Q: Which surface of the bacterial large ribosomal subunit protein uL23 does this binder cover, and what are the two starting chains?
Target sequence: MISSYDIVRTLLRTEKGTHIEPERKYLFQVSKAANKVQIKKAVEEIYSVKVQDVNTGILPGKQKRVRQEYGYTPDWKKAIVTLKEGFKIDVT
Starting binder: SSEEAKQLRRRLLRRMMDAQFRVIQSDLSERRQERLIRQLRDDFRLLEQAMSAAAAGGGFDPDAAERAFNALLRAFLRRFRRQLRLEAEAAQQ

Computed backbone of the complex, before any changes:
């Protein structure tokens, strides 16, 4: 059985700090094998939020496809998760 | 109760993920980060299983579960601080 923390590695504080947070969009590092449904459910479980949409693959702006360090190929990818109105994630 | 256990589990899960976030935002190499995160996840998975079993048996003790989580978090933070120290020493050379 795959747990939510096997799907989501972390919320990223891109750039370190994401300028996309004001639009209810959050950048996550997720399992490379995870589909959008798994990502949605995992994020909702971990952060107690409702997810509107999940986008994986080529990311807009500075979050375009981020290559991992040369010589290391982790099982992770990037996802932009859009929350339903009224939800936010506070990082501490 | 089963609902009490689920609520506590979600709170502890969030605390674990916040701790992972701190590791990923640190200056540690990716290799050191992954090692710390794997250890934390493995410890949490065992606690999660114990909480689920206790809730199913009707003997769930939230204070004991929280104490167990605090212990695993303390061990993780000690390892994290050790790795930060090692990374800083390597950077000074």

A: It covers a patch built from several pieces of the target: the helical stretches S4 to D6 and E45 to Y47, the strand residues R9 to L11, and the loop I89 to V91 near the end of the chain. The patch mixes greasy and aromatic side chains (Y5, V8, I46, Y47) with charged ones (D6, R9, E45). The binder, a 93-residue minibinder, lays two helices across it. Nothing here has been tested at the bench: the structures and every effect described are computed.

Q: Take E48M as the first trial. The binder's E48, on helix 2, hydrogen-bonds to the target's Y5 and rests against its ring. What does methionine do?

A: It is predicted to impair binding, so the starting design remains the baseline. M48 keeps only a slight touch on Y5, and the salt bridge between the binder's R9 and the target's E45 disappears too. A likely reason is that methionine is nonpolar and cannot replace the hydrogen bond to Y5.

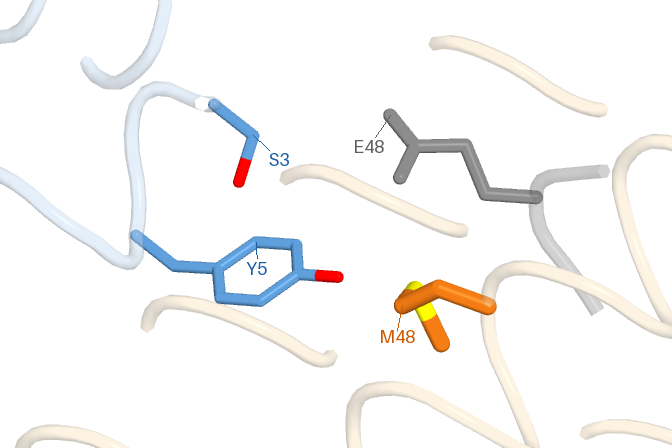
E48M on the binder, with the old side chain in gray, the new one in orange and the target's S3 and Y5 in blue. Throughout, dashed lines are the polar contacts of just the one model drawn; some don't hold up in repeat predictions, and the text doesn't count them.

Q: Next is M17F, in the middle of helix 1. The binder's M17 sits against the target's V8 and I46. How does phenylalanine fare?

A: Predicted binding is stronger, and the design with F17 becomes the baseline. F17 still meets V8 and I46 and now also reaches the target's Y5 and T10. The larger aromatic side chain probably covers more of this mostly greasy pocket.

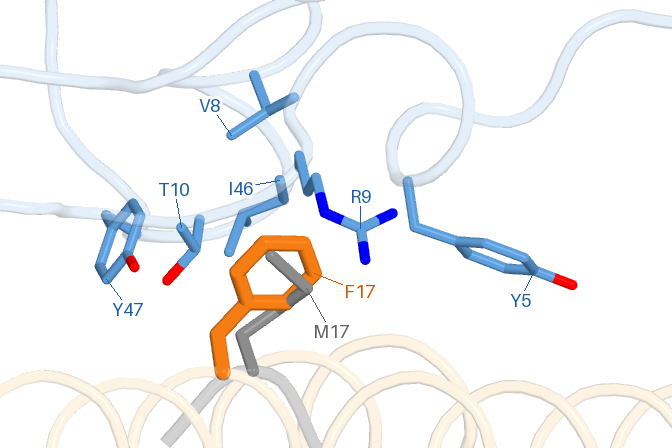
M17F on the binder, with the target's Y5, V8, R9, T10, I46 and Y47.

Q: With F17 in place, consider R14N. The binder's R14, on helix 1, lies against the target's Y47, and its side chain hydrogen-bonds to the backbone of D90. Can asparagine take over?

A: This replacement is predicted to be severely damaging, and the baseline is unchanged. The model finds no placement it trusts, so new contacts can't be read. Asparagine is shorter and uncharged, which may leave it unable to span both Y47 and D90.

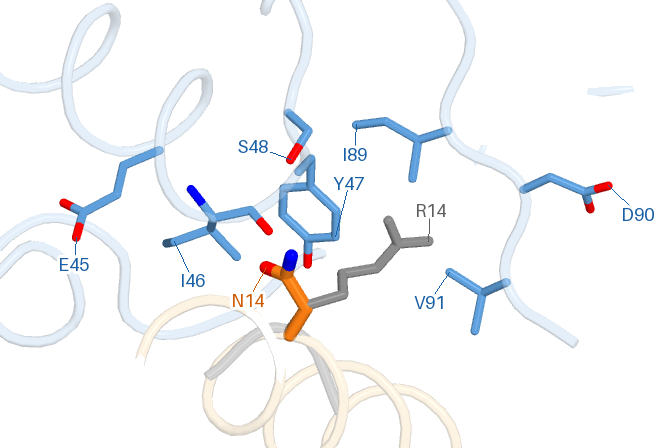
R14N laid onto the earlier design's pose, with the target's E45, I46, Y47, S48, I89, D90 and V91.

Q: The next trial is E34Y. The binder's E34, on helix 2, forms a salt bridge with the target's R9. What follows from putting tyrosine there?

A: Predicted affinity falls sharply, and the baseline keeps E34. The predicted pose is too uncertain to show what Y34 would touch. Tyrosine brings bulk but no negative charge, so the loss of the ionic partner for the target's R9 is a plausible cause.

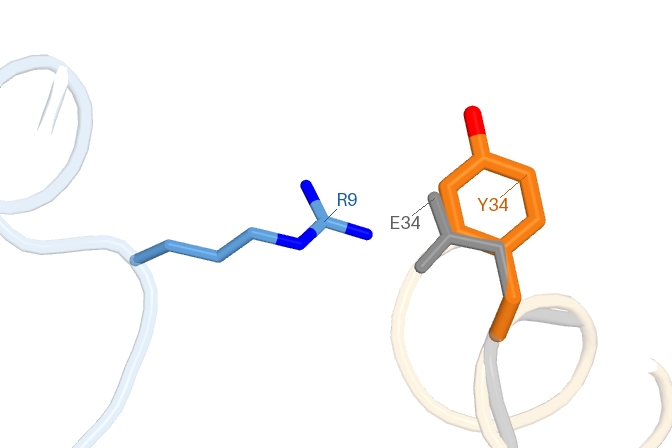
E34Y laid onto the earlier design's pose, with the target's R9.

Q: Now E48Q, back at the helix 2 position that hydrogen-bonds to the target's Y5. Glutamine is close to glutamate in size and still polar. Is that enough?

A: No: the replacement is predicted to destabilize the complex badly, and E48 stays in the baseline. No reliable pose emerges. Losing the negative charge may matter, but the contacts don't explain why glutamine fares worse than methionine did.

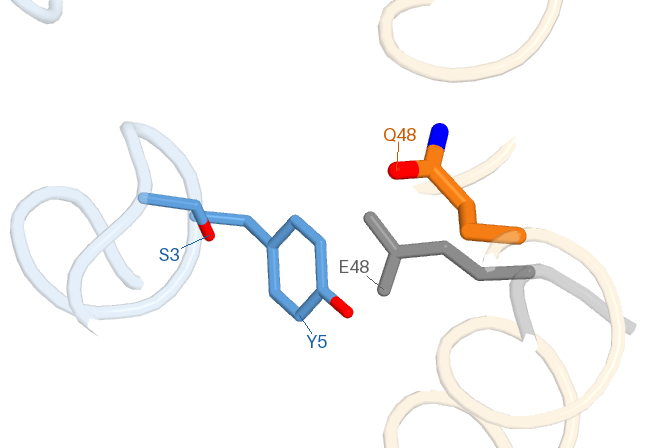
E48Q on the binder, with the target's S3 and Y5.

Q: What about R14Q, a longer neutral side chain than asparagine at the spot that meets the target's Y47 and the backbone of D90?

A: It is also predicted to be highly damaging, so the baseline holds. Again the model cannot place the complex with confidence. Glutamine is polar but still shorter than arginine and uncharged, so reach, charge or both may be missing.

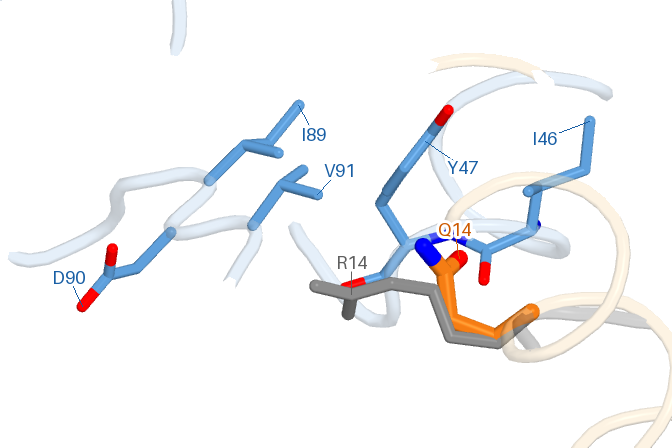
R14Q laid onto the earlier design's pose, with the target's I46, Y47, I89, D90 and V91.

Q: The next trial joins three replacements, D18E + E34L + R45W. In the baseline, the binder's D18 touches the target's V91, E34 pairs with the target's R9, and R45 lies on Y5 while forming a salt bridge with D6. How does the set do?

A: Predicted binding is much weaker, and none of the three is carried forward. The interface is not resolved well enough to assign new contacts. E34L and R45W both remove charges that had opposite partners on the target, a likely source of trouble, though the trial cannot separate the three effects.

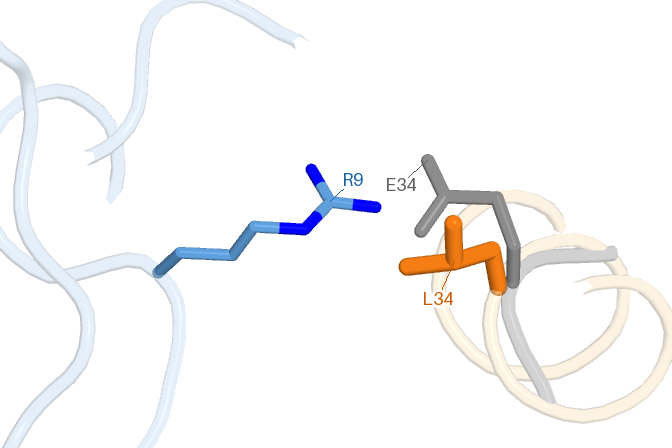
E34L, one of the three replacements, laid onto the earlier design's pose with the target's R9.

Q: Now F17W + Q20D + E34Q. The binder's F17 fills the pocket around the target's Y5, V8, T10 and I46, the side chain of Q20 hydrogen-bonds to the backbone of the target's R9, and E34 pairs with that same arginine. Does the trio hold up?

A: It is predicted to impair binding heavily, leaving the baseline as it was. No dependable pose is available. E34Q gives up the charge facing the target's R9, which may contribute, but tryptophan at 17 and aspartate at 20 changed at the same time and cannot be cleared or blamed.

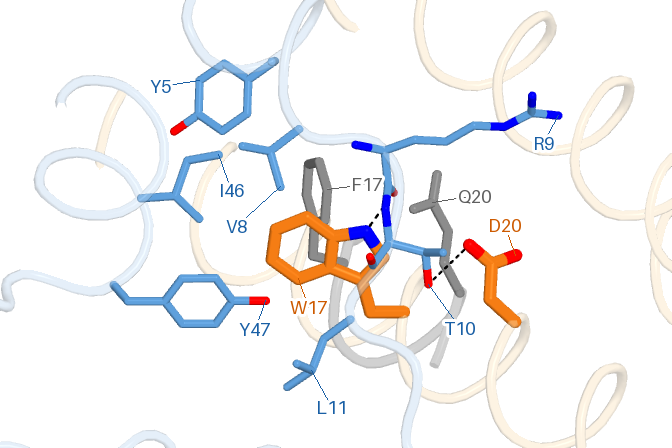
F17W and Q20D on the binder, with the target's Y5, V8, R9, T10, L11, I46 and Y47.

Q: Consider D18S alone. D18 sits on helix 1 against the target's V91. What does the smaller serine do?

A: Predicted affinity falls, a plain loss rather than a collapse, and D18 remains in the baseline. S18 makes no lasting contact with the target. Hydrogen bonds from the binder's R10 to the backbone of E45 and from R14 to the backbone of D90 are lost as well. Serine's smaller size may explain the missing touch on V91; the contacts don't say why the two arginines let go.

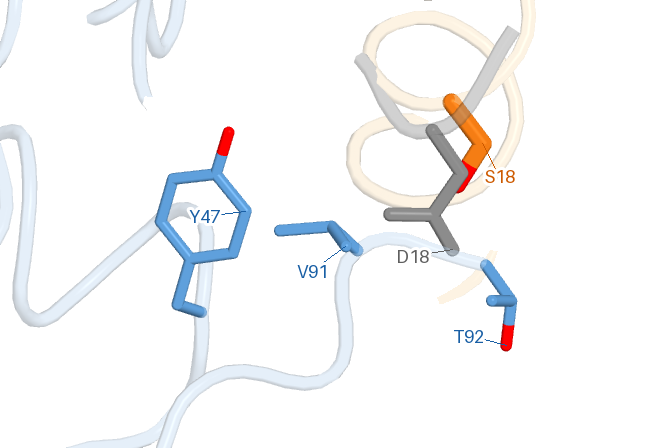
D18S on the binder, with the target's Y47, V91 and T92.

Q: The next pair is R9Q + R14L, both on helix 1. The binder's R9 forms a salt bridge with the target's E45, while R14 meets Y47 and the backbone of D90. What is the outcome?

A: The pair is predicted to be strongly damaging, and both arginines stay in the baseline. The modelled placement can't be trusted. Two positive charges vanish together, one of them facing an acidic residue, so lost charge is a reasonable suspect without showing which position matters more.

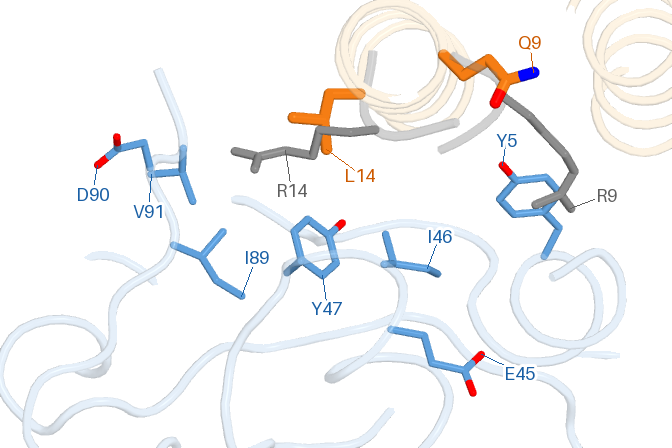
R14L and R9Q on the binder, with the target's Y5, E45, I46, Y47, I89, D90 and V91.

Q: Now E34D + R41H on helix 2. The binder's E34 pairs with the target's R9; R41 rests on Y5 and hydrogen-bonds to its backbone, with its positive charge close to the target's R9. Does this combination work?

A: Predicted binding is far weaker, and the baseline does not change. No firm pose shows what D34 or H41 touches. Aspartate keeps the negative charge, whereas histidine is smaller than arginine and usually less charged, so R41H may be the costlier half, but that is only a guess from a joint trial.

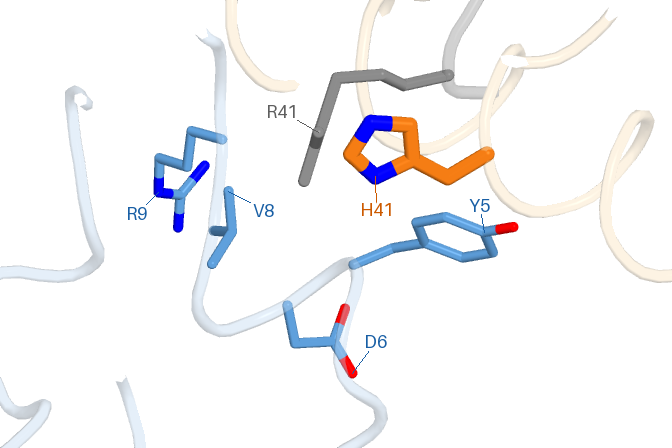
R41H, one of the two replacements, with the target's Y5, D6, V8 and R9.

Q: Take F21V. The binder's F21, on helix 1, nestles among the target's L11, R13, T14 and V91. Can a smaller greasy residue serve?

A: It is predicted to destabilize the complex greatly, so F21 stays in the baseline. The model gives no clear view of V21's surroundings. Valine is nonpolar too, but it is much smaller and has no ring, which probably leaves part of this site unfilled.

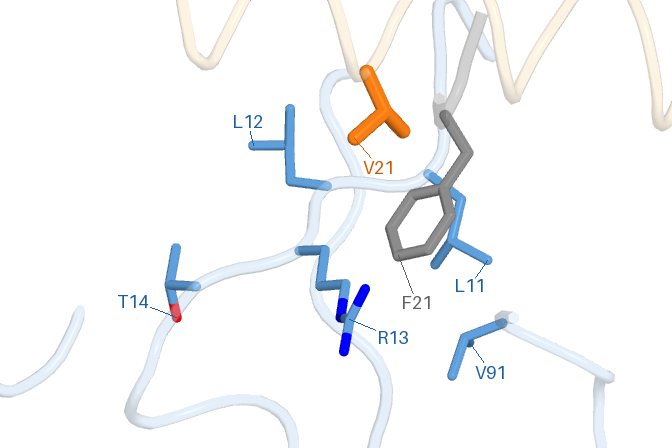
F21V on the binder, with the target's L11, L12, R13, T14 and V91.

Q: What if the ring is kept, as in Q20N + F21Y? Q20 holds the backbone of the target's R9, and F21 sits among L11, R13, T14 and V91.

A: The pair is predicted to be very damaging, and neither replacement is kept. N20 retains the hydrogen bond to the backbone of the target's R9, but the binder shifts and Y21 meets only L12. The binder's R14 also loses its contact with Y47. Tyrosine's added hydroxyl may suit this largely greasy site poorly, though the two changes were not tested apart.

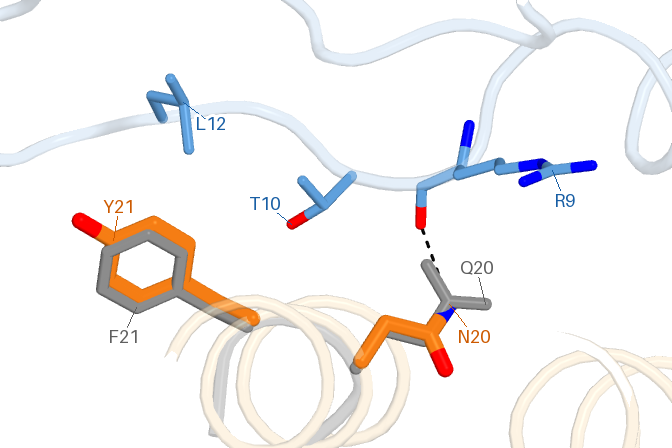
F21Y and Q20N, with the old binder laid onto the new pose and the target's R9, T10 and L12.

Q: Next comes F17W + F21H + E48Y. The two phenylalanines fill neighboring sites on helix 1, around the target's Y5, V8, T10 and I46 and around L11, R13, T14 and V91; E48 hydrogen-bonds to Y5. How does the trio fare?

A: Predicted affinity drops steeply, and the baseline stands. The new side chains have no reliably modelled contacts. Histidine is more polar than phenylalanine and tyrosine lacks glutamate's charge, so either could hurt, but the blame can't be divided.

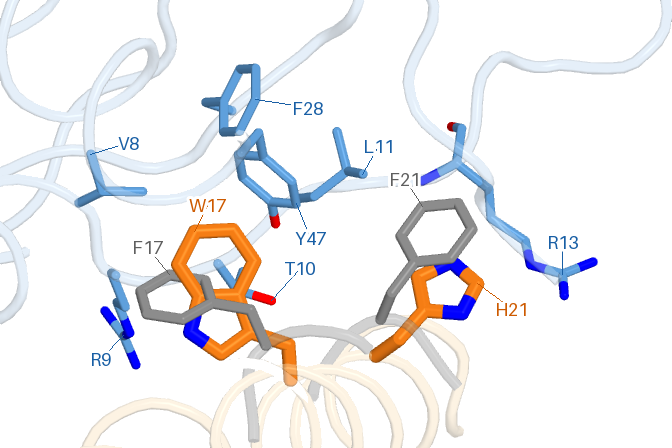
F17W and F21H on the binder, with the target's V8, R9, T10, L11, R13, F28 and Y47.

Q: Now R9Y + M16V + F17A on helix 1. The binder's R9 pairs with the target's E45, M16 touches Y5, and F17 fills the pocket beside it. What happens?

A: The trio is predicted to be profoundly damaging, and the baseline keeps all three original residues. Its pose is unresolved. The set removes a charge and shrinks two greasy side chains, so weaker pairing and poorer filling are both plausible, in unknown proportion.

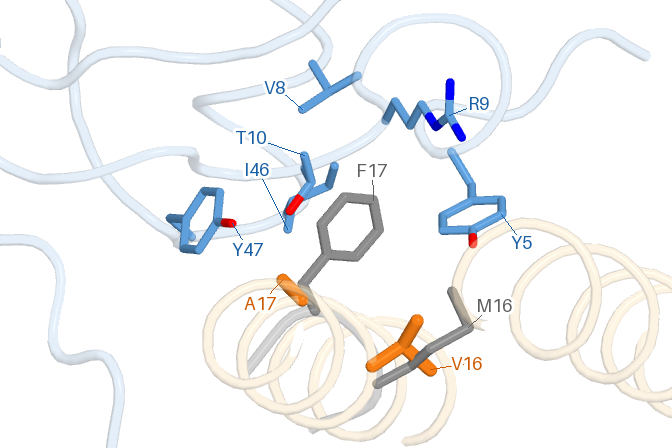
F17A and M16V on the binder, with the target's Y5, V8, R9, T10, I46 and Y47.

Q: Consider I24A + E30Y. The binder's I24, on helix 1, touches the target's T10; E30, on helix 2, has no lasting contact in the baseline. What does the pair do?

A: It is predicted to be advantageous, and the design carrying A24 and Y30 becomes the baseline. A24 only grazes T10, L11 and L12, while Y30 now lies against the target's E69. The binder's I37 gains a contact with the target's R9, and R10 loses its hydrogen bond to the backbone of E45. Removing a negative charge near E69 may help, but the pair doesn't reveal which replacement earns the gain.

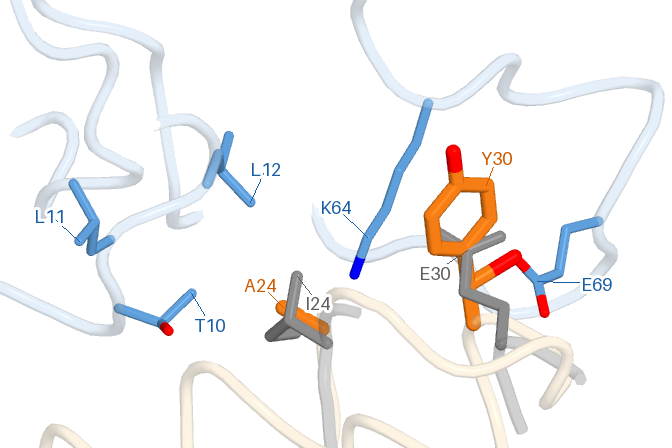
E30Y and I24A on the binder, with the target's T10, L11, L12, K64 and E69.

Q: From that baseline, try Q20K + E34D + E48D. Q20 hydrogen-bonds to the backbone of the target's R9, E34 pairs with that arginine's side chain, and E48 hydrogen-bonds to Y5 and rests on it. Do these swaps matter?

A: Predicted binding is stronger, and all three replacements enter the baseline. K20 keeps the hydrogen bond to the backbone of R9, D34 keeps the salt bridge, and D48 keeps both contacts with Y5. Both acidic swaps preserve negative charge, which may be why they are accepted. Since the listed contacts are the same as before, they don't explain the improvement or show which change drives it.

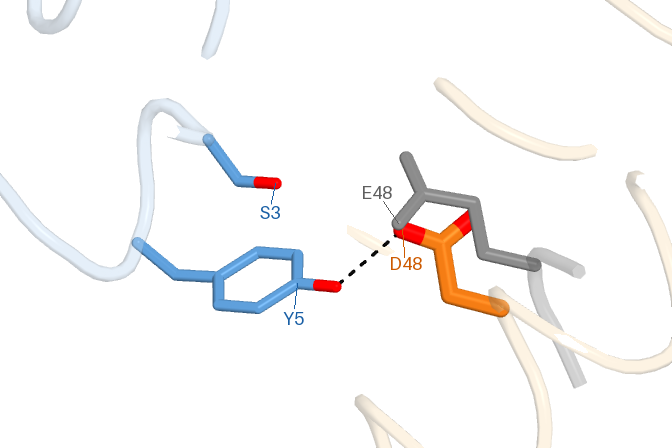
E48D, one of the three replacements, with the target's S3 and Y5.

Q: Then R9S alone. The binder's R9, on helix 1, forms the salt bridge with the target's E45. Can serine stand in?

A: It is predicted to impair binding drastically, so R9 stays. The pose shifts, and S9 has only a faint contact with the target's M1. The binder's L13 moves away from Y5, E45 and I46 toward M1. Serine is short and uncharged, so it cannot restore the ionic pairing with E45, a likely part of the loss.

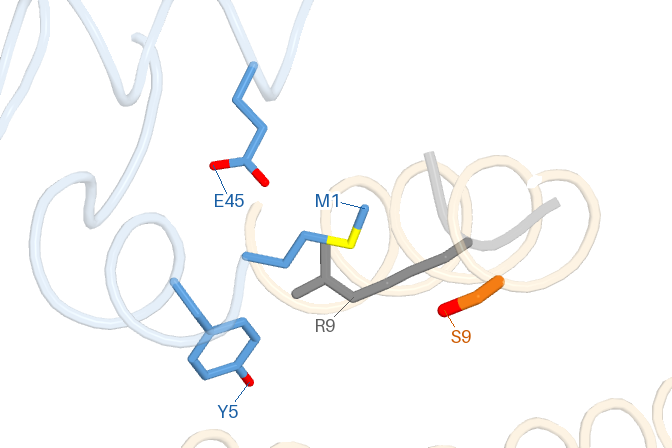
R9S on the binder, with the target's M1, Y5 and E45.

Q: Which design is the overall best, then?

A: It is the baseline that R9S failed to displace, carrying M17F + I24A + E30Y + Q20K + E34D + E48D. Its predicted affinity is far above that of the starting design, and its modelled interface is confident.
Final binder: SSEEAKQLRRRLLRRMFDAKFRVAQSDLSYRRQDRLIRQLRDDFRLLDQAMSAAAAGGGFDPDAAERAFNALLRAFLRRFRRQLRLEAEAAQQ

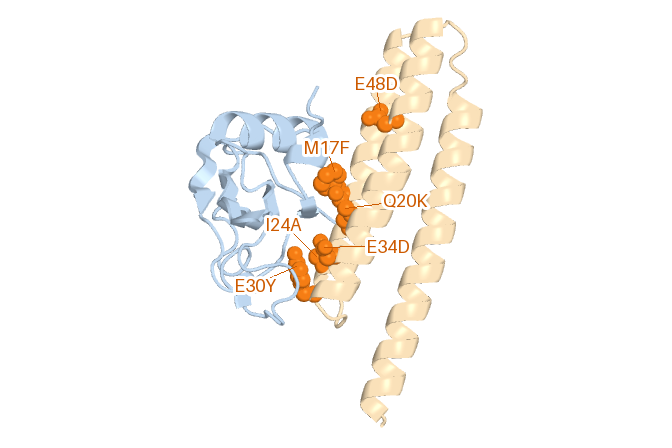
The whole final complex, with the target in pale blue, the binder in pale orange and the side chains that differ from the start as orange spheres.

Q: What does this target want from a binder?

A: The predictions favor opposite charges at the polar edges and well-fitted greasy side chains between them. On helix 1, arginine at 9 faces the target's E45, and serine there is poorly predicted even alone. Arginine at 14 serves Y47 and the backbone of D90; the shorter, neutral asparagine and glutamine each fail alone. Phenylalanine suits 17, where it improves on methionine; tryptophan and alanine appear only in failing sets, so their own effects stay open. Phenylalanine also suits 21, where valine fails alone and tyrosine and histidine fail in company. Aspartate at 18 is preferred to serine.

On helix 2, position 34 calls for an acid opposite the target's R9. Tyrosine fails alone, while aspartate appears in one failing set and one improving set, so it is workable in the right context. Position 48 also favors an acid beside Y5: methionine and glutamine both weaken the prediction, and aspartate is accepted within an improving set. R41 and R45 are best left alone, though their replacements were only tried in company. Lysine at 20, alanine at 24 and tyrosine at 30 come with gains, but none has been isolated. Above all, the predictions advise against neutralizing the charged contacts at 9, 14, 34 and 48 or trimming the aromatic ring at 21.